# Mutating a minibinder against CutA

An arginine on a loop marks one edge of this site on the divalent-cation tolerance protein CutA, from Bacteria candidate phyla. Beside it lie helices bearing lysines, small alanines and a few other polar side chains. The binder is a 63-residue minibinder that meets this surface with its second and third helices. Every structure and binding outcome here is computed, and none has been measured.

Target sequence: MTDKIVVLVTVPDQKTAETIANKLLKARLIACAQILPGLQSIYEWEGKVERSQEWLVILKSRSDAFETLSAKIQALHPYKVPQIVALPIERGHLPYLQWMDEVMGIPANRAE

Starting binder: GRLLSPEEQVEVLARADEKFRRWARAVFRQAARASPARREELYRDFLDDFGDDPEARRILLGQ

Predicted structure:
């Protein structure tokens, strides 16, 4: 199990996706983001099955940044209860994981 | 960036609504284990979206 995570965030439009991704990247709370349009969301709301067009934002980050990035997303997100879900990266290509640390400002020779 | 006393943290939290209080608390926990330079970056990032609050800015960034 690495100290890296993938965070999935669902947003209602491209502008929201870009705002969240750009601000998290500037704050070095993520290493990168990928934005996928064309998400059809199917869910139950107020007793009915709803369908909507949404965007998926895939964030690459560290476990120790999750509380801060999650709280920041909640502050920026238009939904009251947004999907913000972290998946641990069990294994990864070591140079890629090291690059994530570098982009997020973690010294290469630090345990943390 | 500076480490805030518990009293300074309470003062910043008192100026925020619930969403920003939750974010501020996460920032304070992360800042406690971060370098001074990283703390400054986190505080400035919070203030960028928190808005114009001269007292919060003074507490977080110092005078």
């Amino acid at each position: 199990m690495t100290d890296k995570i993938v965070v999935l965030v669902t947003v209602p439009d491209q502008k929201t996706a870009e705002t969240i991704a750009n601000k998290l990247l500037k704050a070095r709370l993520i290493a990168c983001a990928q934005i996928l349009p064309g998400l059809q969301s199917i869910y139950e709301w107020e007793g009915k099955v709803e369908r909507s067009q949404e965007w998926l934002v895939i964030l690459k980050s560290r476990s120790d940044a999750f509380e801060t990035l999650s709280a920041k997303i909640q502050a920026l997100h238009p939904y009251k209860v947004p999907q913000i879900v972290a998946l641990p990266i069990e294994r990864g290509h070591l140079p890629y994981l090291q690059w994530m640390d570098e982009v997020m400002g973690i010294p290469a020779n630090r345990a943390e | 960036g500076r480490l805030l006393s518990p009293e300074e943290q309470v003062e910043v939290l008192a100026r925020a609504d619930e969403k920003f209080r939750r974010w501020a608390r996460a920032v304070f926990r992360q800042a406690a284990r971060a370098s001074p330079a990283r703390r400054e970056e986190l505080y400035r990032d919070f203030l960028d979206d928190f808005g114009d609050d001269p007292e919060a800015r003074r507490i977080l960034l110092g005078q």

Each design mutates the reference, meaning the best binder so far, and is compared with it. All mutations are in the binder.

## Design 1: E41D

Binder Glu41, on helix 3, forms a salt bridge with target Arg28. Predicted binding change for E41D: a decrease. The model cannot place this variant reliably. Aspartate keeps the charge but is one carbon shorter, so reach probably matters. The mutation is dropped.

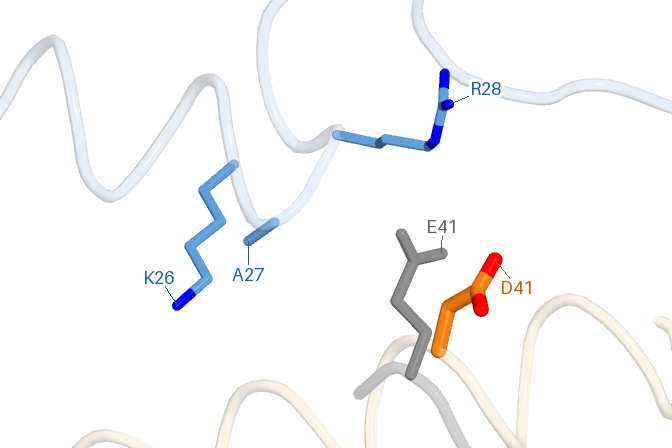
E41D near target Lys26, Ala27 and Arg28, with the old side chain gray, the new one orange and target residues blue. Throughout, dashed lines are the polar contacts of just the one model drawn; the description keeps to bonds found in a majority of the models.

## Design 2: R38Y

Binder Arg38, on helix 3, hydrogen-bonds to the backbone of target Ala27 and Arg28 and lies against Arg28 despite their like charges. R38Y is expected to lower affinity sharply. No dependable pose emerges. Tyrosine removes the charge clash but likely cannot replace arginine's hydrogen-bond donors. Arg38 stays.

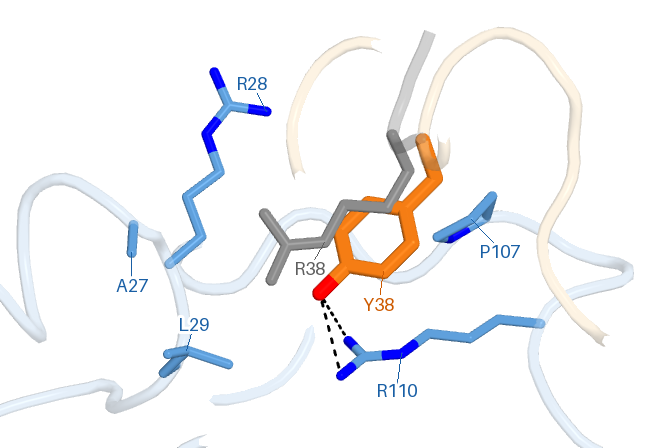
R38Y near target Ala27, Arg28 and Leu29.

## Design 3: R38M + D49F

Arg38 changes again, along with helix 3 neighbor Asp49, which rests against target Lys23 and forms a salt bridge with it. Checked in silico, the pair looks like a major downgrade. The pose is uncertain. Both replacements trade polar bonding for hydrophobic bulk, and either could be responsible. Neither is kept.

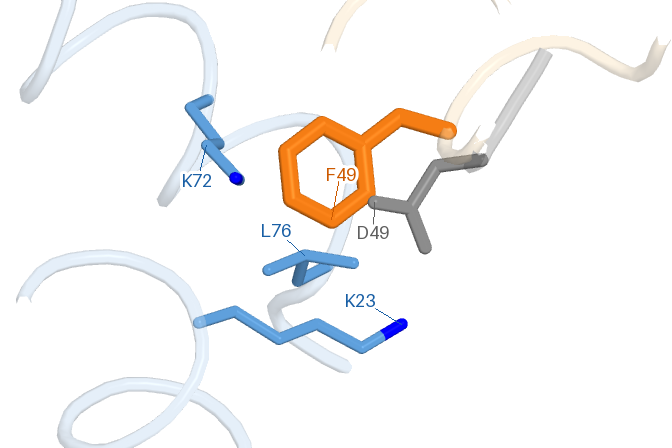
D49F overlaid on the reference pose, near target Lys23, Lys72 and Leu76.

## Design 4: E41A + D49N

These binder acids pair with target Arg28 and Lys23, respectively. Basically, E41A + D49N pushes predicted binding far downward. The complex is poorly defined, plausibly because neutral side chains cannot sustain either salt bridge. The reference stands.

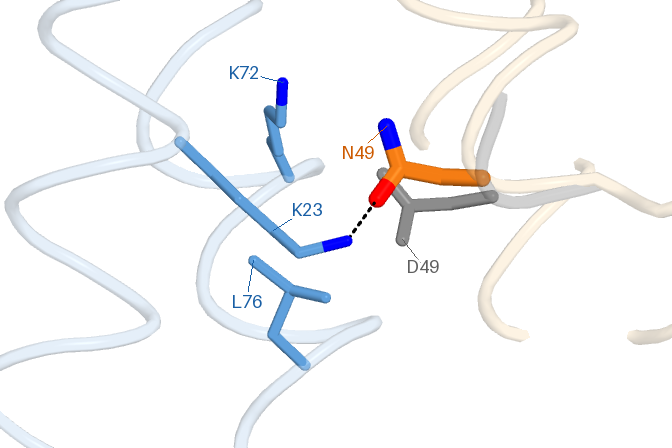
D49N near target Lys23, Lys72 and Leu76.

## Design 5: V27A + E41D

Binder Val27, on helix 2, grazes target Thr68, while Glu41 pairs with Arg28. Predicted binding change: a large decrease. Again there is no trustworthy pose. The loss exceeds that of E41D alone, hinting that valine's bulk helps, perhaps by supporting the binder's fold. Both mutations are discarded.

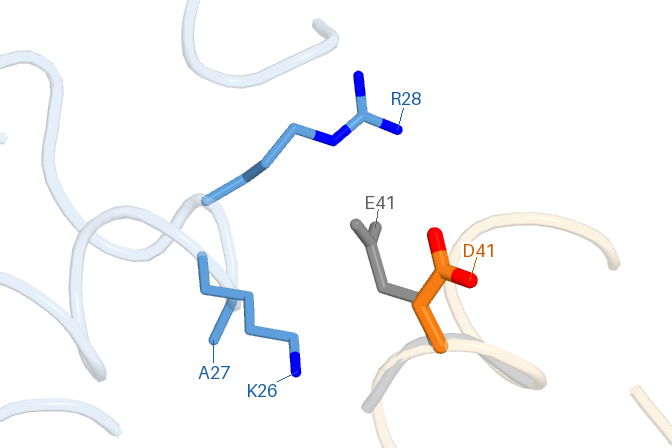
E41D overlaid on the reference pose, near target Lys26, Ala27 and Arg28.

## Design 6: K19R

Binder Lys19, on helix 2, leans on target Ala75 and hydrogen-bonds to its backbone. K19R is expected to leave affinity about the same. Arginine makes the same contacts, suggesting that either long, positive donor serves. The reference keeps lysine.

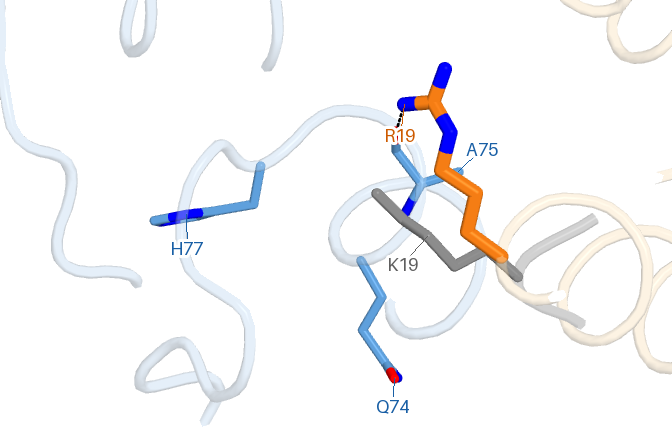
K19R near target Gln74, Ala75 and His77.

## Design 7: K19W + E41L

Lys19 contacts the target's Ala75, and Glu41 its Arg28. In silico, this pair looks like a steep downgrade. The model settles on no clear pose. Losing the acid is a likely cause, although the bulky tryptophan may contribute. Neither mutation carries forward.

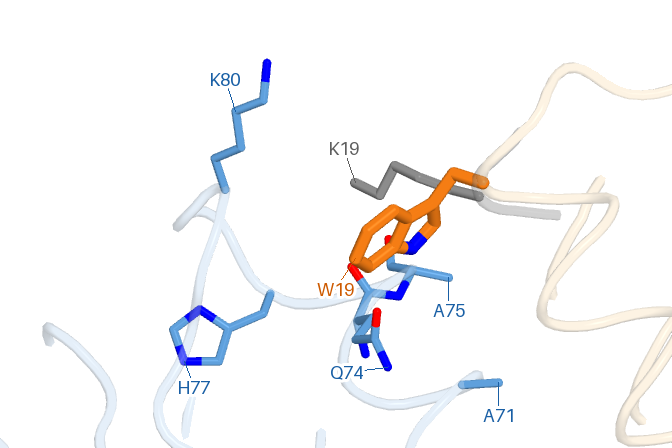
K19W overlaid on the reference pose, near target Gln74, Ala75 and His77.

## Design 8: R22P + W23Y

On helix 2, binder Arg22 hydrogen-bonds to target Gln74, and Trp23 covers Ala71, Lys72 and Ala75. Together, the mutations push predicted binding upward.

Pro22 only brushes Ala71, and Tyr23 sits on Ala71 and Lys72. Binder Phe20 replaces Lys19 in packing against Ala75, Gln30 settles onto Thr68, and Asp48 gains a salt bridge to target Lys26. The charge clash between Arg38 and Arg28 disappears. A smaller ring, or proline's effect on the helix, may let the binder seat better, but their effects cannot be separated. This becomes the reference.

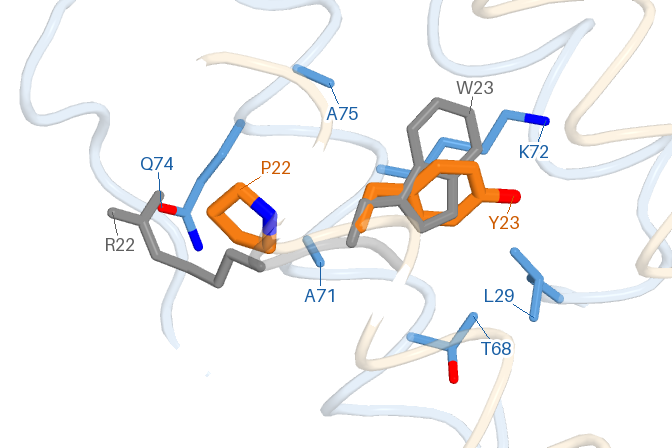
W23Y and R22P near target Ala71, Lys72, Gln74 and Ala75.

## Design 9: K19R + D48L

Binder Lys19 now just skims target Ala75, and Asp48, on helix 3, pairs with Lys26. Predicted binding change: a decrease. Arg19 hydrogen-bonds to the backbone of Ala75 and His77, Leu48 lies against Lys26, and binder Gln30 loses its packing on Thr68. Since K19R was neutral on the earlier reference, the lost salt bridge is the likelier cause. Both are dropped.

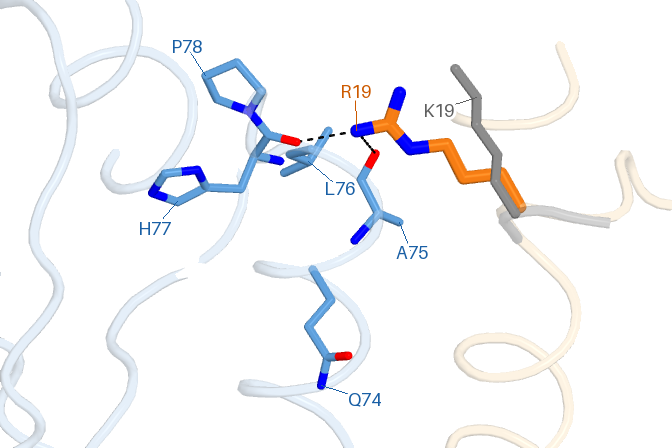
K19R near target Ala75, Leu76 and His77.

## Design 10: D45N

Binder Asp45, on helix 3, rests on target Ala27 and forms a salt bridge with Lys72. D45N is expected to lower affinity. Asn45 stays on Ala27 and hydrogen-bonds to its backbone, while Tyr23 bonds to Lys72. However, the salt bridge goes, as do binder Phe50's packing on Lys72, Gln30's packing on Thr68 and Arg38's bond to the Arg28 backbone. The two side chains are similar in size, which points to charge. Asp45 stays.

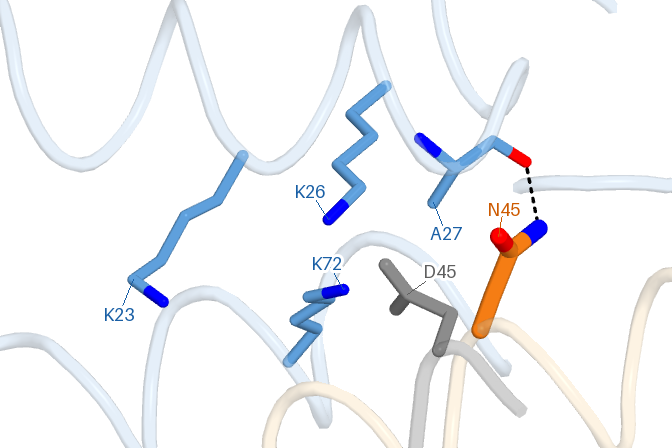
D45N near target Lys23, Lys26, Ala27 and Lys72.

## Design 11: A26G + R33M

On helix 2, binder Ala26 nestles against target Glu67 and Thr68, and Arg33 hydrogen-bonds to the Asp64 backbone. Checked computationally, the pair looks like a large downgrade. Its placement is unresolved. Glycine removes a methyl group and can loosen a helix, while methionine cannot donate that hydrogen bond, so either may be at fault. The reference is unchanged.

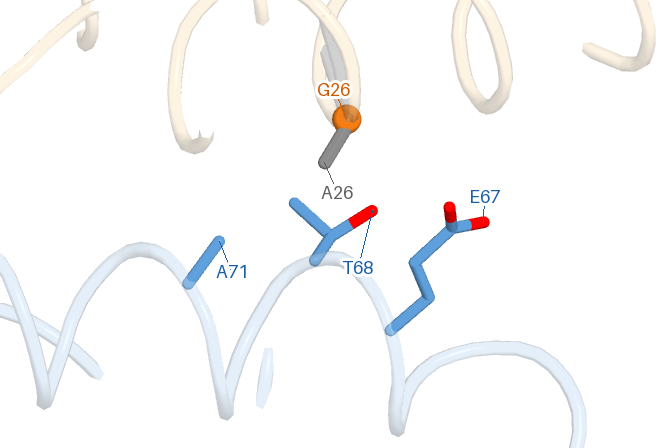
A26G overlaid on the reference pose, near target Glu67, Thr68 and Ala71.

## Design 12: V27A + R29K

Binder Val27 lightly touches target Thr68, and Arg29, also on helix 2, lies along Glu67 in a salt bridge. Basically, these mutations push predicted binding downward. Ala27 of the binder still grazes Thr68, and Lys29 keeps the bridge but not the packing. Arg38 gains packing on Arg28, while Gln30 loses it on Thr68. Thinner contact along helix 2 may explain the loss. Neither is kept.

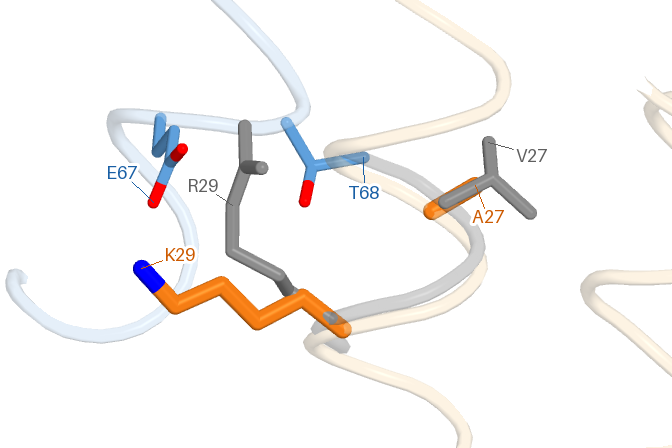
R29K and V27A near target Glu67 and Thr68.

## Design 13: Q30H

Binder Gln30, on helix 2, both hydrogen-bonds to target Thr68 and presses against it. Predicted binding change for Q30H: an increase. His30 makes the same contacts, and binder Ala26 no longer packs against Thr68, so the contacts do not explain the gain. A stiffer ring might hold the hydrogen bond more steadily. This is the new reference.

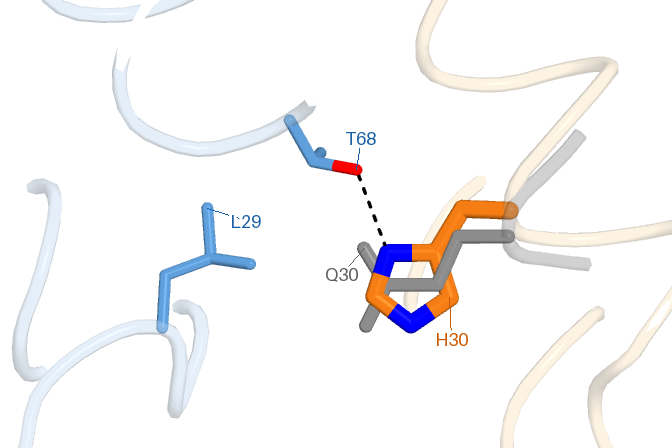
Q30H near target Leu29 and Thr68.

## Design 14: Y23I + E41L

Binder Tyr23 covers target Ala71 and Lys72, and Glu41 pairs with Arg28. The double mutation is expected to lower affinity greatly. Ile23 keeps the same partners, but Leu41 hardly reaches Arg28 and the binder shifts. His30 moves its packing from Thr68 to Ala65, Arg38 trades the backbone of target Ala27 for that of Met104, and Phe20 leaves Ala75. The missing salt bridge may free the binder to slide, though Y23I could share the blame. Both are discarded.

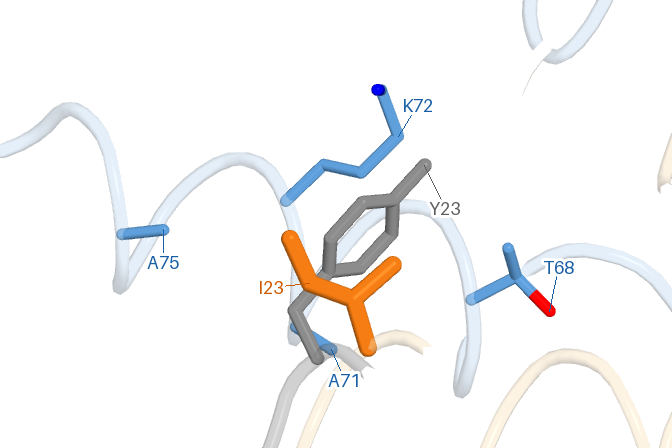
Y23I near target Thr68, Ala71, Lys72 and Ala75.

## Design 15: D49A

Binder Asp49 lies against target Lys23 and now forms salt bridges with both Lys23 and Lys72. In silico, D49A looks like a downgrade. Ala49 makes no lasting contact. This single mutation suggests that the lysines need an acid here, consistent with the earlier pairs containing D49F and D49N. Asp49 stays.

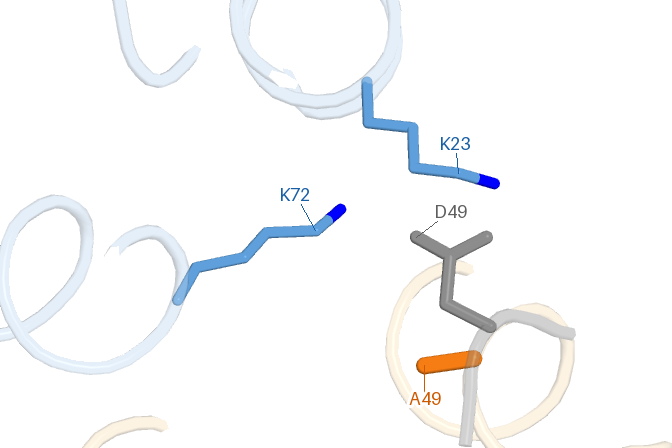
D49A near target Lys23 and Lys72.

## Design 16: S5T + A24L

Neither binder Ser5, in a loop, nor Ala24, on helix 2, makes steady contact with the target. The pair pushes predicted binding upward. Thr5 and Leu24 also lack steady contacts, while the salt bridge to target Lys26 passes from Asp48 to Asp49. The contacts offer little explanation, though leucine might firm up the binder's fold. Both mutations are kept.

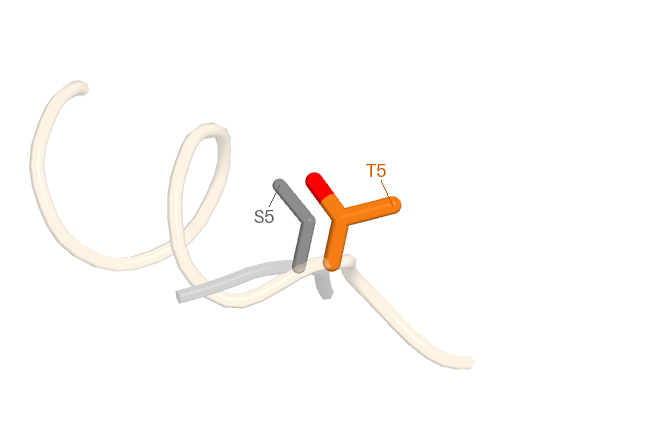
S5T, with no target residue close enough to draw.

## The final binder

Design 16 is the best overall, carrying S5T, R22P, W23Y, A24L and Q30H. It is predicted to bind far better than the start, with a confidently modelled interface.

Final binder: GRLLTPEEQVEVLARADEKFRPYLRAVFRHAARASPARREELYRDFLDDFGDDPEARRILLGQ

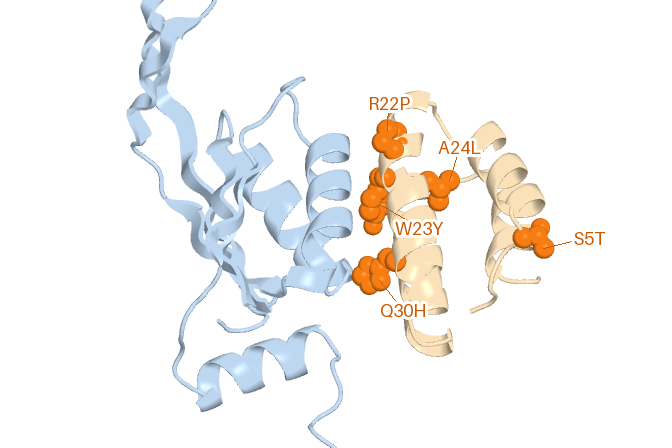
The final complex, with the target pale blue, the binder pale orange and side chains that differ from the start as orange spheres.

## What this target wants

The predictions favor acids on helix 3 facing the target's positive patch: Glu41 reaching Arg28, Asp45 pairing with Lys26 and Lys72, and Asp49 with Lys23, Lys26 and Lys72. Arg38 complements them by hydrogen-bonding to the backbone of target Ala27 and Arg28.

Aromatic side chains cover the nonpolar surface in the preferred model, with binder Phe20 on Ala75, Tyr23 on Ala71 and Lys72, and Phe50 on Lys72, Ala75 and Leu76. Further along helix 2, it places Arg29 against Glu67, His30 against Thr68 and Arg33 at the Asp64 backbone. Support for most of these comes from contacts or paired mutations, with only His30 tested alone.

The predictions disfavor shortening Glu41, neutralizing the acids at 41, 45 or 49, and replacing Arg38 with an uncharged side chain. Pairs that shrink binder Ala26 or Val27 also fare poorly. Position 19 tolerates lysine or arginine in the starting design, and positions without target contact can still influence predicted binding.